Side-chain substitutions in a nanobody against a bacterial DUF5615 protein

The starting design was a 123-residue nanobody (VHH), modelled with its CDR2 against a helix of a bacterial DUF5615 domain-containing protein and its CDR3 running alongside one of that target's strands.

Target sequence: MKILLDTCINARVRTDLQTAGYDVVWSGDWPKDPGDEEILATAYRESRILVTLDKDFGELAILRGNPHCGILRLVNLSTKEQSIVCLRVLQLYGDELFSGAIVTAELDRVRIRPPENRA

Starting nanobody sequence: EVQLLESGGGEVQPGGSLRLSCAASGFTFSDPLMSWYRQAPGKQREWVSVINRSGNTDYAESVKGRFTISRDNAKNTLYLQMSSLRAEDTAVYYCVRNNPYEIVFNPNGIDYWGQGTLVTVKP

The two are predicted to dock like this:
């Protein structure tokens, strides 16, 4: 499963996801911040679930209709909690995320917006 | 009317095994996430395990590798296979139904509880 971590995600999360066997790209390694629209577009082109702290990616997907392969927003979590919650959500909802679900996750609660594209 | 009825509790020696069952009725069993919670004497209810519609599972750290949650949608039944039981696993075990679009890992967000089944692991 392929993951793109937004720049604001701690480098510890990259390490923990890689140890768990995920294919991880972190936008913090890029020479220049291309902005939210290009980060989301890159995640879509590379078929990566985008992990972020920022509500703006959900707004791009929902309000502007930008294409994506899933968005996981982590909320009110410490660095250690970010890894724990991210791994939990990928375990339970990785397939739904890849299909275009948008997930908001706190320590004790996970909310799922299912994919909008239906036959 | 929604009903959740746990069974399979009892006394067991340390290292022993039990299988809990939860018979569900009054809703489309295959749609919600299903969970187990437990309450030890004098303690708050705590989350134990969850299984989603697709059969994907998660466990509290204290039970990982020892407990297995499963569901049989044809029989409307949730299971918890418990092995390598310890004294600290002594509790009333509750079957619960989660909202399909929101998983809650604490008791404050749970809308439907079973009656509970007592598991006692002898010292």
């Amino acid at each position: 499963m392929k993951i793109l971590l937004d720049t604001c995600i701690n480098a510890r999360v990259r390490t923990d996801l890689q140890t768990a066997g995920y294919d991880v790209v972190w936008s913090g390694d890029w020479p220049k911040d291309p902005g939210d629209e290009e980060i989301l577009a890159t995640a879509y082109r590379e078929s990566r679930i985008l992990v972020t702290l920022d509500k703006d990616f959900g707004e791009l997907a929902i309000l502007r209709g930008n294409p994506h392969c899933g968005i996981l927003r982590l909320v009110n979590l410490s660095t250690k909690e970010q890894s724990i919650v991210c791994l939990r959500v990928l375990q339970l909802y990785g397939d739904e995320l890849f299909s275009g679900a948008i997930v908001t996750a706190e320590l004790d609660r996970v909310r799922i917006r299912p994919p909008e594209n239906r036959a | 009317e929604v009903q959740l009825l746990e069974s399979g509790g009892g006394e067991v020696q340390p290292g022993g095994s039990l299988r809990l069952s939860c018979a569900a009725s009054g809703f489309t069993f295959s749609d919600p996430l299903m969970s187990w919670y437990r309450q030890a004497p004098g303690k708050q209810r705590e989350w134990v395990s969850v299984i989603n519609r697709s059969g994907n599972t998660d466990y509290a750290e204290s039970v990982k590798g020892r407990f297995t949650i499963s569901r049989d949608n044809a029989k409307n039944t949730l299971y918890l296979q418990m092995s390598s039981l310890r004294a600290e696993d002594t509790a009333v075990y509750y079957c619960v139904r989660n909202n399909p679009y929101e998983i809650v890992f604490n008791p404050n967000g749970i809308d439907y509880w079973g009656q509970g089944t007592l598991v006692t692991v002898k010292p």

Nothing here was measured: the complexes were predicted, and effects on binding were estimated from those models. Residues are numbered sequentially along each chain, without an antibody numbering scheme.

At the helix, binder Val50, Asn52 and Asn56 gathered around target Leu92, binder Leu33 lay against target Tyr93, and binder Asp58 formed a salt bridge with target Arg88. Along the strand and its adjoining loop, binder Tyr101, Ile103 and Phe105 made backbone hydrogen bonds to target Ile112, Val110 and Asp108, respectively. Each mutant was made from, and compared with, the best design so far, called the reference.

With Pro100Thr in CDR3, the binder was predicted to grip about as tightly as the reference. Both residues only grazed target Tyr93. Contacts appeared elsewhere, including a hydrogen bond from binder Ser54 to target Glu96, but brought no net advantage, and proline stayed.

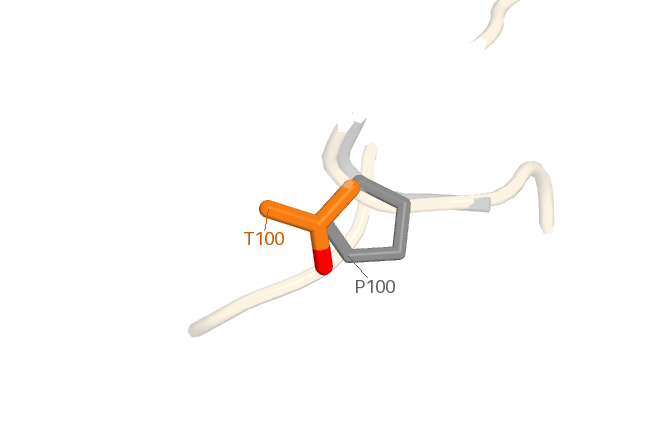
Pro100Thr is shown with the old side chain gray and the new one orange; target residues, blue in close-ups, are too distant to appear here. The close-ups each come from a single predicted structure, whose polar contacts are dashed; the discussion ignores those that don't recur across predictions.

Introducing Glu102Tyr into CDR3 decreased the predicted affinity. Glutamate had rested against target Arg109 and Arg111, forming salt bridges with both. The mutant could not be placed reliably, so lost charge and added bulk were both possible causes.

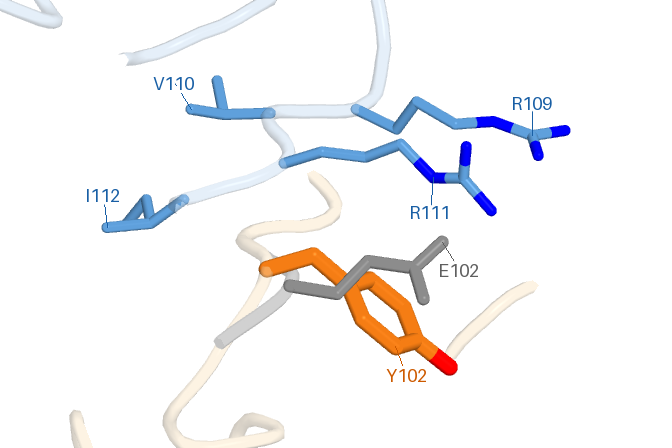
Glu102Tyr is shown with target Arg109, Val110, Arg111 and Ile112.

In the Phe105Ile mutant, the computed interaction was weakened. This CDR3 phenylalanine had lain against target Arg88 and Asp108. No dependable arrangement emerged for isoleucine, whose short, branched side chain may have been a poor replacement for a flat ring beside arginine.

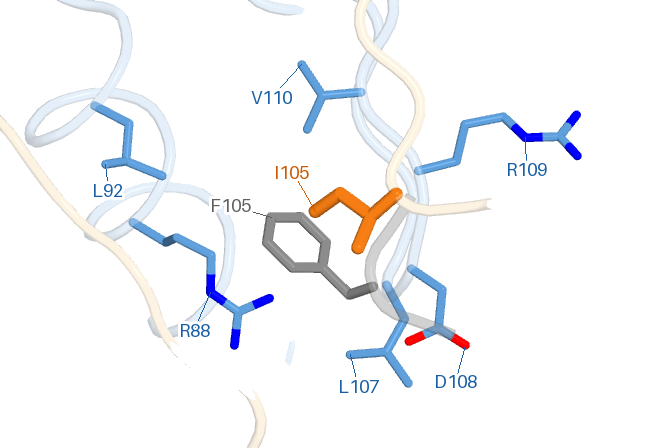
Phe105Ile is shown with target residues including Arg88, Leu92 and Asp108.

Binding of Phe105Met was likewise predicted to be worse than that of the reference. Its placement was uncertain too, but the failure of both a flexible and a branched hydrophobic residue suggested that the surface by target Arg88 preferred an aromatic face.

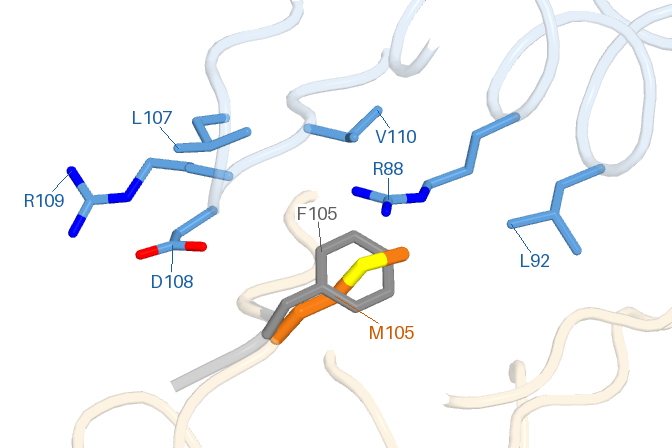
Phe105Met is shown with target residues including Arg88, Leu92 and Asp108.

Once Tyr101Phe was made in CDR3, the binder was expected to hold the target more loosely. Besides its backbone bond to target Ile112, tyrosine had contacted target Pro114. Only a hydroxyl was removed, yet the binding geometry became uncertain, which the original contacts did not explain.

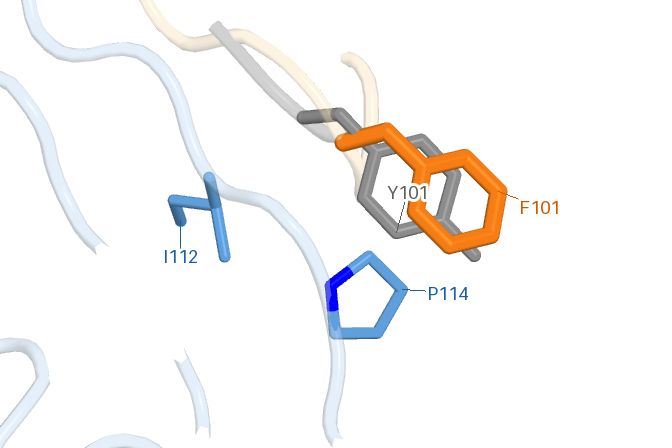
Tyr101Phe is shown with target Ile112 and Pro114.

Introducing Asn56Leu into CDR2 lowered the modelled affinity. Asparagine had sat against target Leu92, and the mutant gave no trustworthy structure. A hydrophobic neighbor was apparently not enough to make this a good site for a hydrophobic side chain.

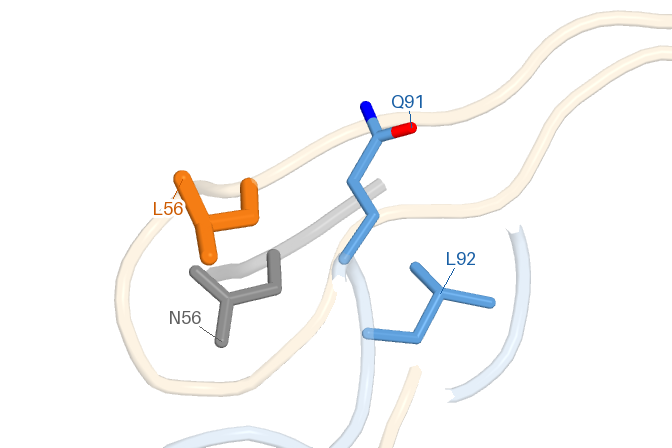
Asn56Leu is shown with target Gln91 and Leu92.

In the Ile103Phe mutant, the predicted interaction was weakened. This CDR3 isoleucine had linked the two parts of the site, with its side chain on target Tyr93 and its backbone bonded to target Val110. A ring may have been too bulky there, although its position could not be established.

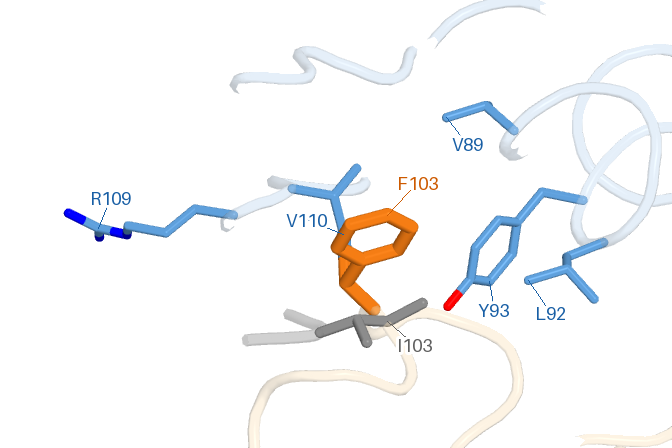
Ile103Phe is shown with target residues including Leu92, Tyr93 and Val110.

Predicted binding for Ile103Met also fell below that of the reference, with no well-defined fit. Methionine kept the hydrophobic character, so the compact, branched shape of isoleucine may have mattered against target Tyr93. The starting design remained the reference.

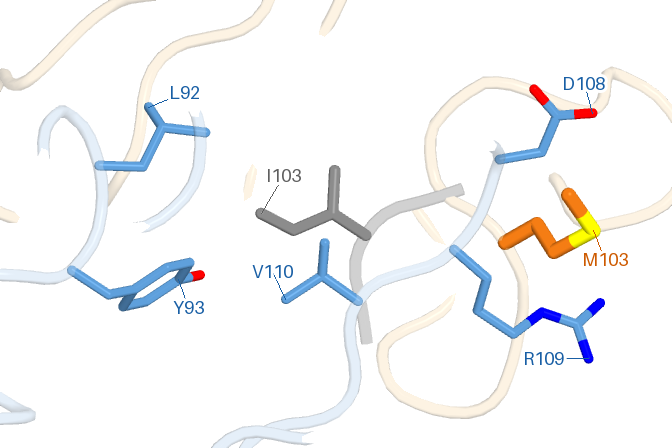
Ile103Met is laid onto the earlier design's pose, with target residues including Leu92, Tyr93 and Val110.

With Asn52Thr/Val104Ser, the binder was predicted to grip more tightly than the reference. In CDR2, position 52 exchanged a hydrogen bond to the backbone of target Leu92 for packing against Leu92 and Tyr93, which suited threonine's methyl group. In CDR3, valine had brushed target Asp108 and Arg109, whereas serine brushed only Asp108. Binder Ser54 gained a hydrogen bond to target Glu96, and binder Asn56 gained one to the Leu92 backbone, while binder Glu102 lost its salt bridge to target Arg111. Neither substitution could be credited alone, and the double mutant became the reference.

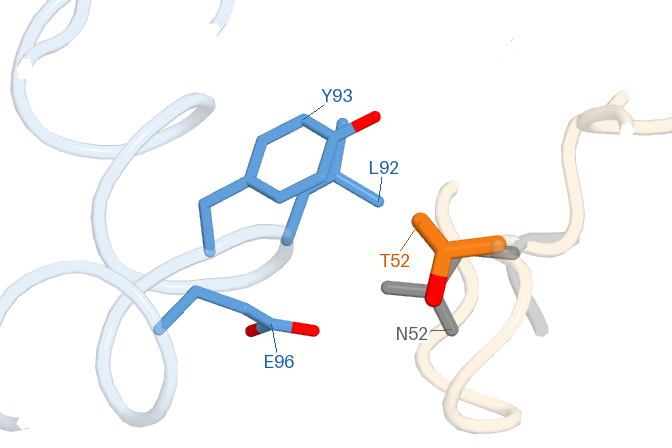
Asn52Thr is shown with target Leu92, Tyr93 and Glu96.

Introducing Asn56Glu sharply decreased the predicted affinity and left the binding mode unresolved. Asparagine could donate a hydrogen bond to the backbone of target Leu92, which neither a glutamate side chain nor the earlier leucine could do. Negative charge near target Glu96 may have added to the penalty. Asparagine was retained.

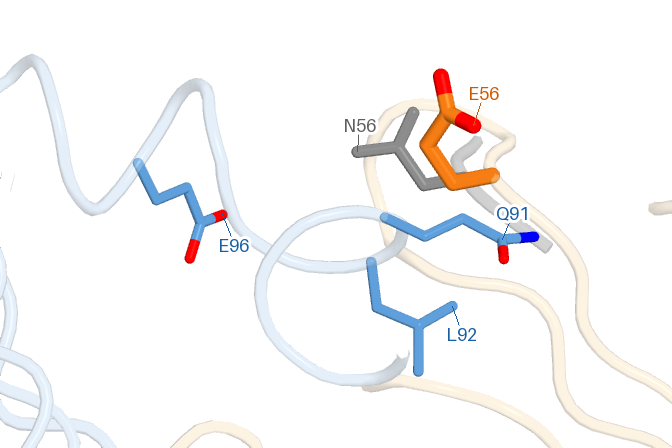
Asn56Glu is shown with target Gln91, Leu92 and Glu96.

In the Arg53Gln mutant, the computed interaction was strengthened. Neither residue at this CDR2 position made a lasting contact with the target, and binder Glu102 lost its salt bridge to target Arg109, so the contacts did not explain the gain. Removing a positive charge may have eased the approach to an arginine-rich site. This mutant became the reference.

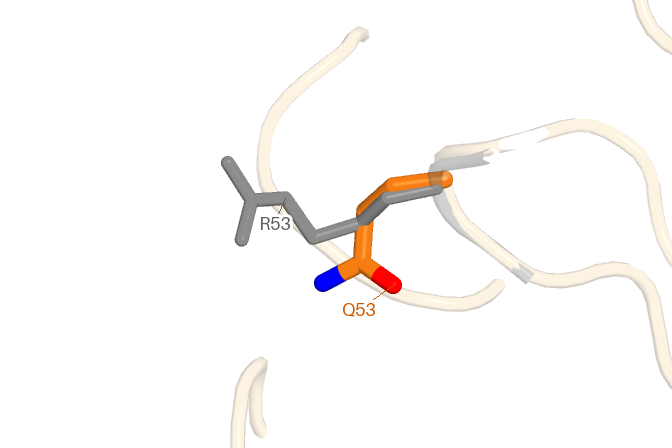
Arg53Gln is shown with no target residue near enough to be drawn.

Binding of Glu102Arg was predicted to be worse than that of the reference. Even without salt bridges, glutamate had lain against target Arg109 and Arg111. Arginine kept only the Arg111 contact and brought like charges together, probably at a cost. The salt bridge from binder Asp58 to target Arg88 also disappeared, and the substitution was dropped.

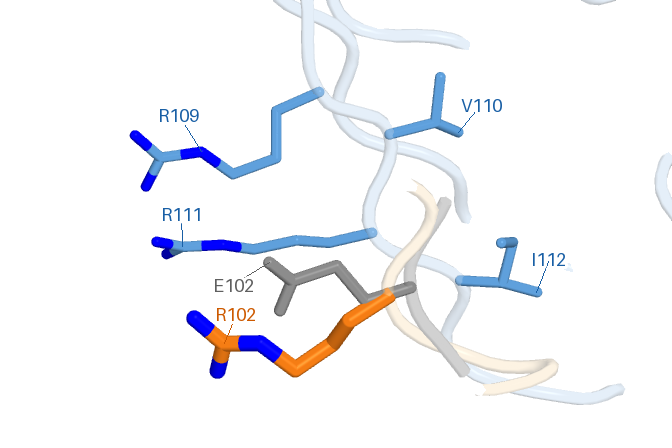
Glu102Arg is shown with target Arg109, Val110, Arg111 and Ile112.

Once Ser104Asn was made, the binder was expected to hold on more loosely. Serine had only skimmed target Asp108, whereas asparagine settled against target Arg109, and binder Glu102 regained its salt bridge to that arginine. These added contacts did not account for the decline, a reminder that more contact need not mean a better design. Serine stayed.

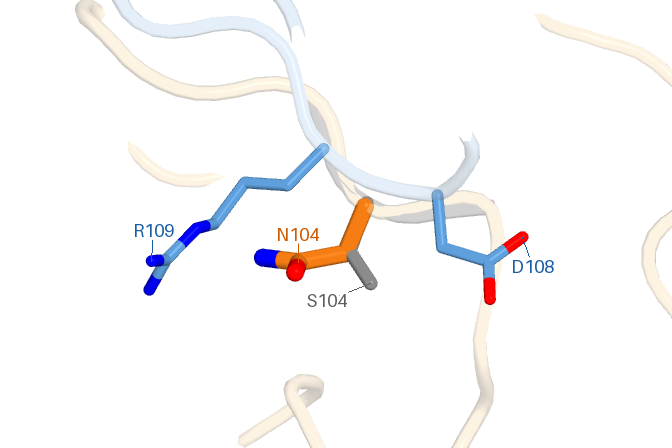
Ser104Asn is shown with target Asp108 and Arg109.

Introducing Leu33Pro into CDR1 greatly increased the predicted affinity. By this stage leucine made only glancing contact with target Tyr93, and proline did the same, leaving the gain unexplained by contacts. Because proline restricts the backbone, it may have held the loop in a favorable shape. This mutant became the reference.

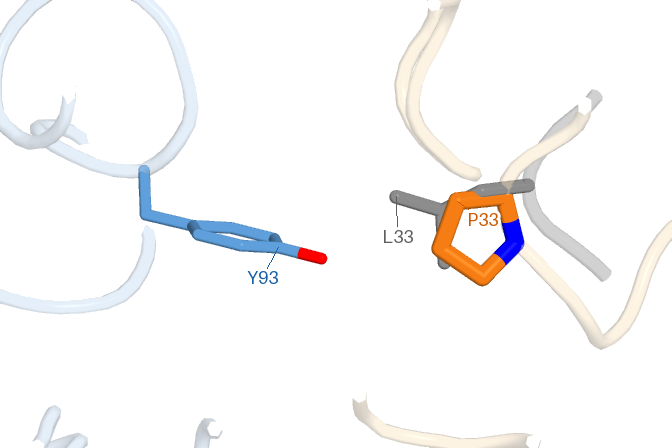
Leu33Pro is shown with target Tyr93.

In the Thr52Asn mutant, which restored the starting residue, the modelled interaction was preserved. Asparagine kept the contact with target Tyr93 and traded packing against target Leu92 for a hydrogen bond to its backbone, while binder Ile103 picked up contact with Leu92. Either arrangement seemed to serve in this background, and the reference kept threonine.

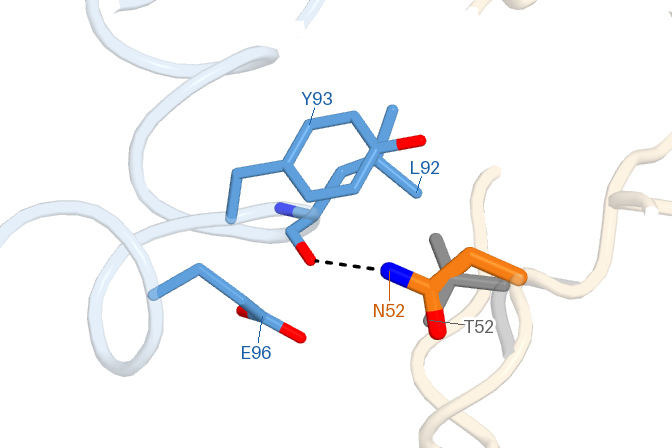
Thr52Asn is shown with target Leu92, Tyr93 and Glu96.

Predicted binding for Asp58Gly, in CDR2, was about equal to that of the reference. Glycine gave up the salt bridge to target Arg88 and most of the contact with target Leu92. The ion pair apparently contributed little, perhaps because it barely repaid the cost of shedding water. The reference was unchanged.

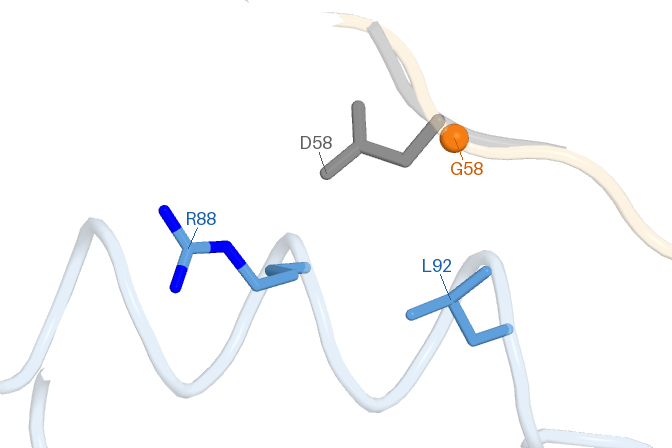
Asp58Gly is shown with target Arg88 and Leu92.

With Ile103Arg, the binder was predicted to grip far more loosely. No reliable placement was found, but a long, charged side chain was probably ill suited to the space isoleucine had filled against target Tyr93. This agreed with the preference for a compact hydrophobic residue suggested by the phenylalanine and methionine mutants.

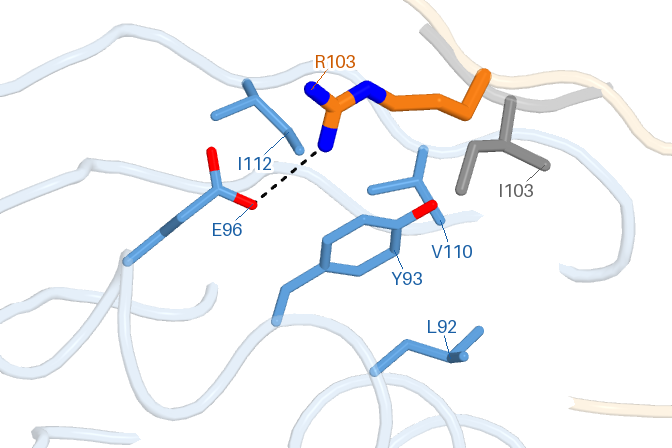
Ile103Arg is shown with target residues including Leu92, Tyr93, Glu96 and Val110.

The best design overall carried Leu33Pro/Asn52Thr/Arg53Gln/Val104Ser. It was predicted to bind far better than the starting design, and its interface was modelled with confidence.

Final nanobody sequence: EVQLLESGGGEVQPGGSLRLSCAASGFTFSDPPMSWYRQAPGKQREWVSVITQSGNTDYAESVKGRFTISRDNAKNTLYLQMSSLRAEDTAVYYCVRNNPYEISFNPNGIDYWGQGTLVTVKP

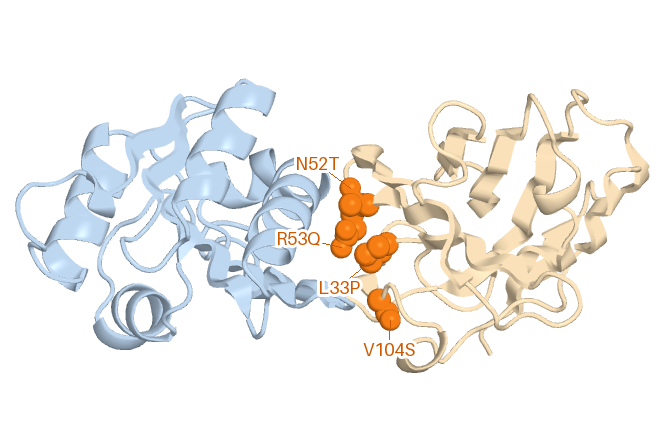
The whole final complex is shown with the target pale blue, the binder pale orange and the side chains that differ from the start as orange spheres.

Taken together, the predictions favored a binder whose CDR3 backbone paired with target Asp108, Val110 and Ile112. The preferred binder side chains along that stretch were tyrosine at 101, glutamate at 102 facing the target's arginines, compact hydrophobic isoleucine at 103 and aromatic phenylalanine at 105, with Asn106 hydrogen bonding to target Asp108. At the helix, they favored modestly sized binder residues around target Leu92 and Tyr93: valine at 50, threonine or asparagine at 52, and a hydrogen-bonding asparagine at 56, with Ser54 reaching target Glu96. The salt bridge from binder Asp58 appeared dispensable.

Binder positions with little direct contact also mattered, with proline favored over leucine at 33, glutamine over arginine at 53, and serine over asparagine at 104. The predictions argued against arginine or tyrosine at 102, bulky, flexible or charged replacements at 103, leucine or glutamate at 56, and removal of either the hydroxyl at 101 or the ring at 105.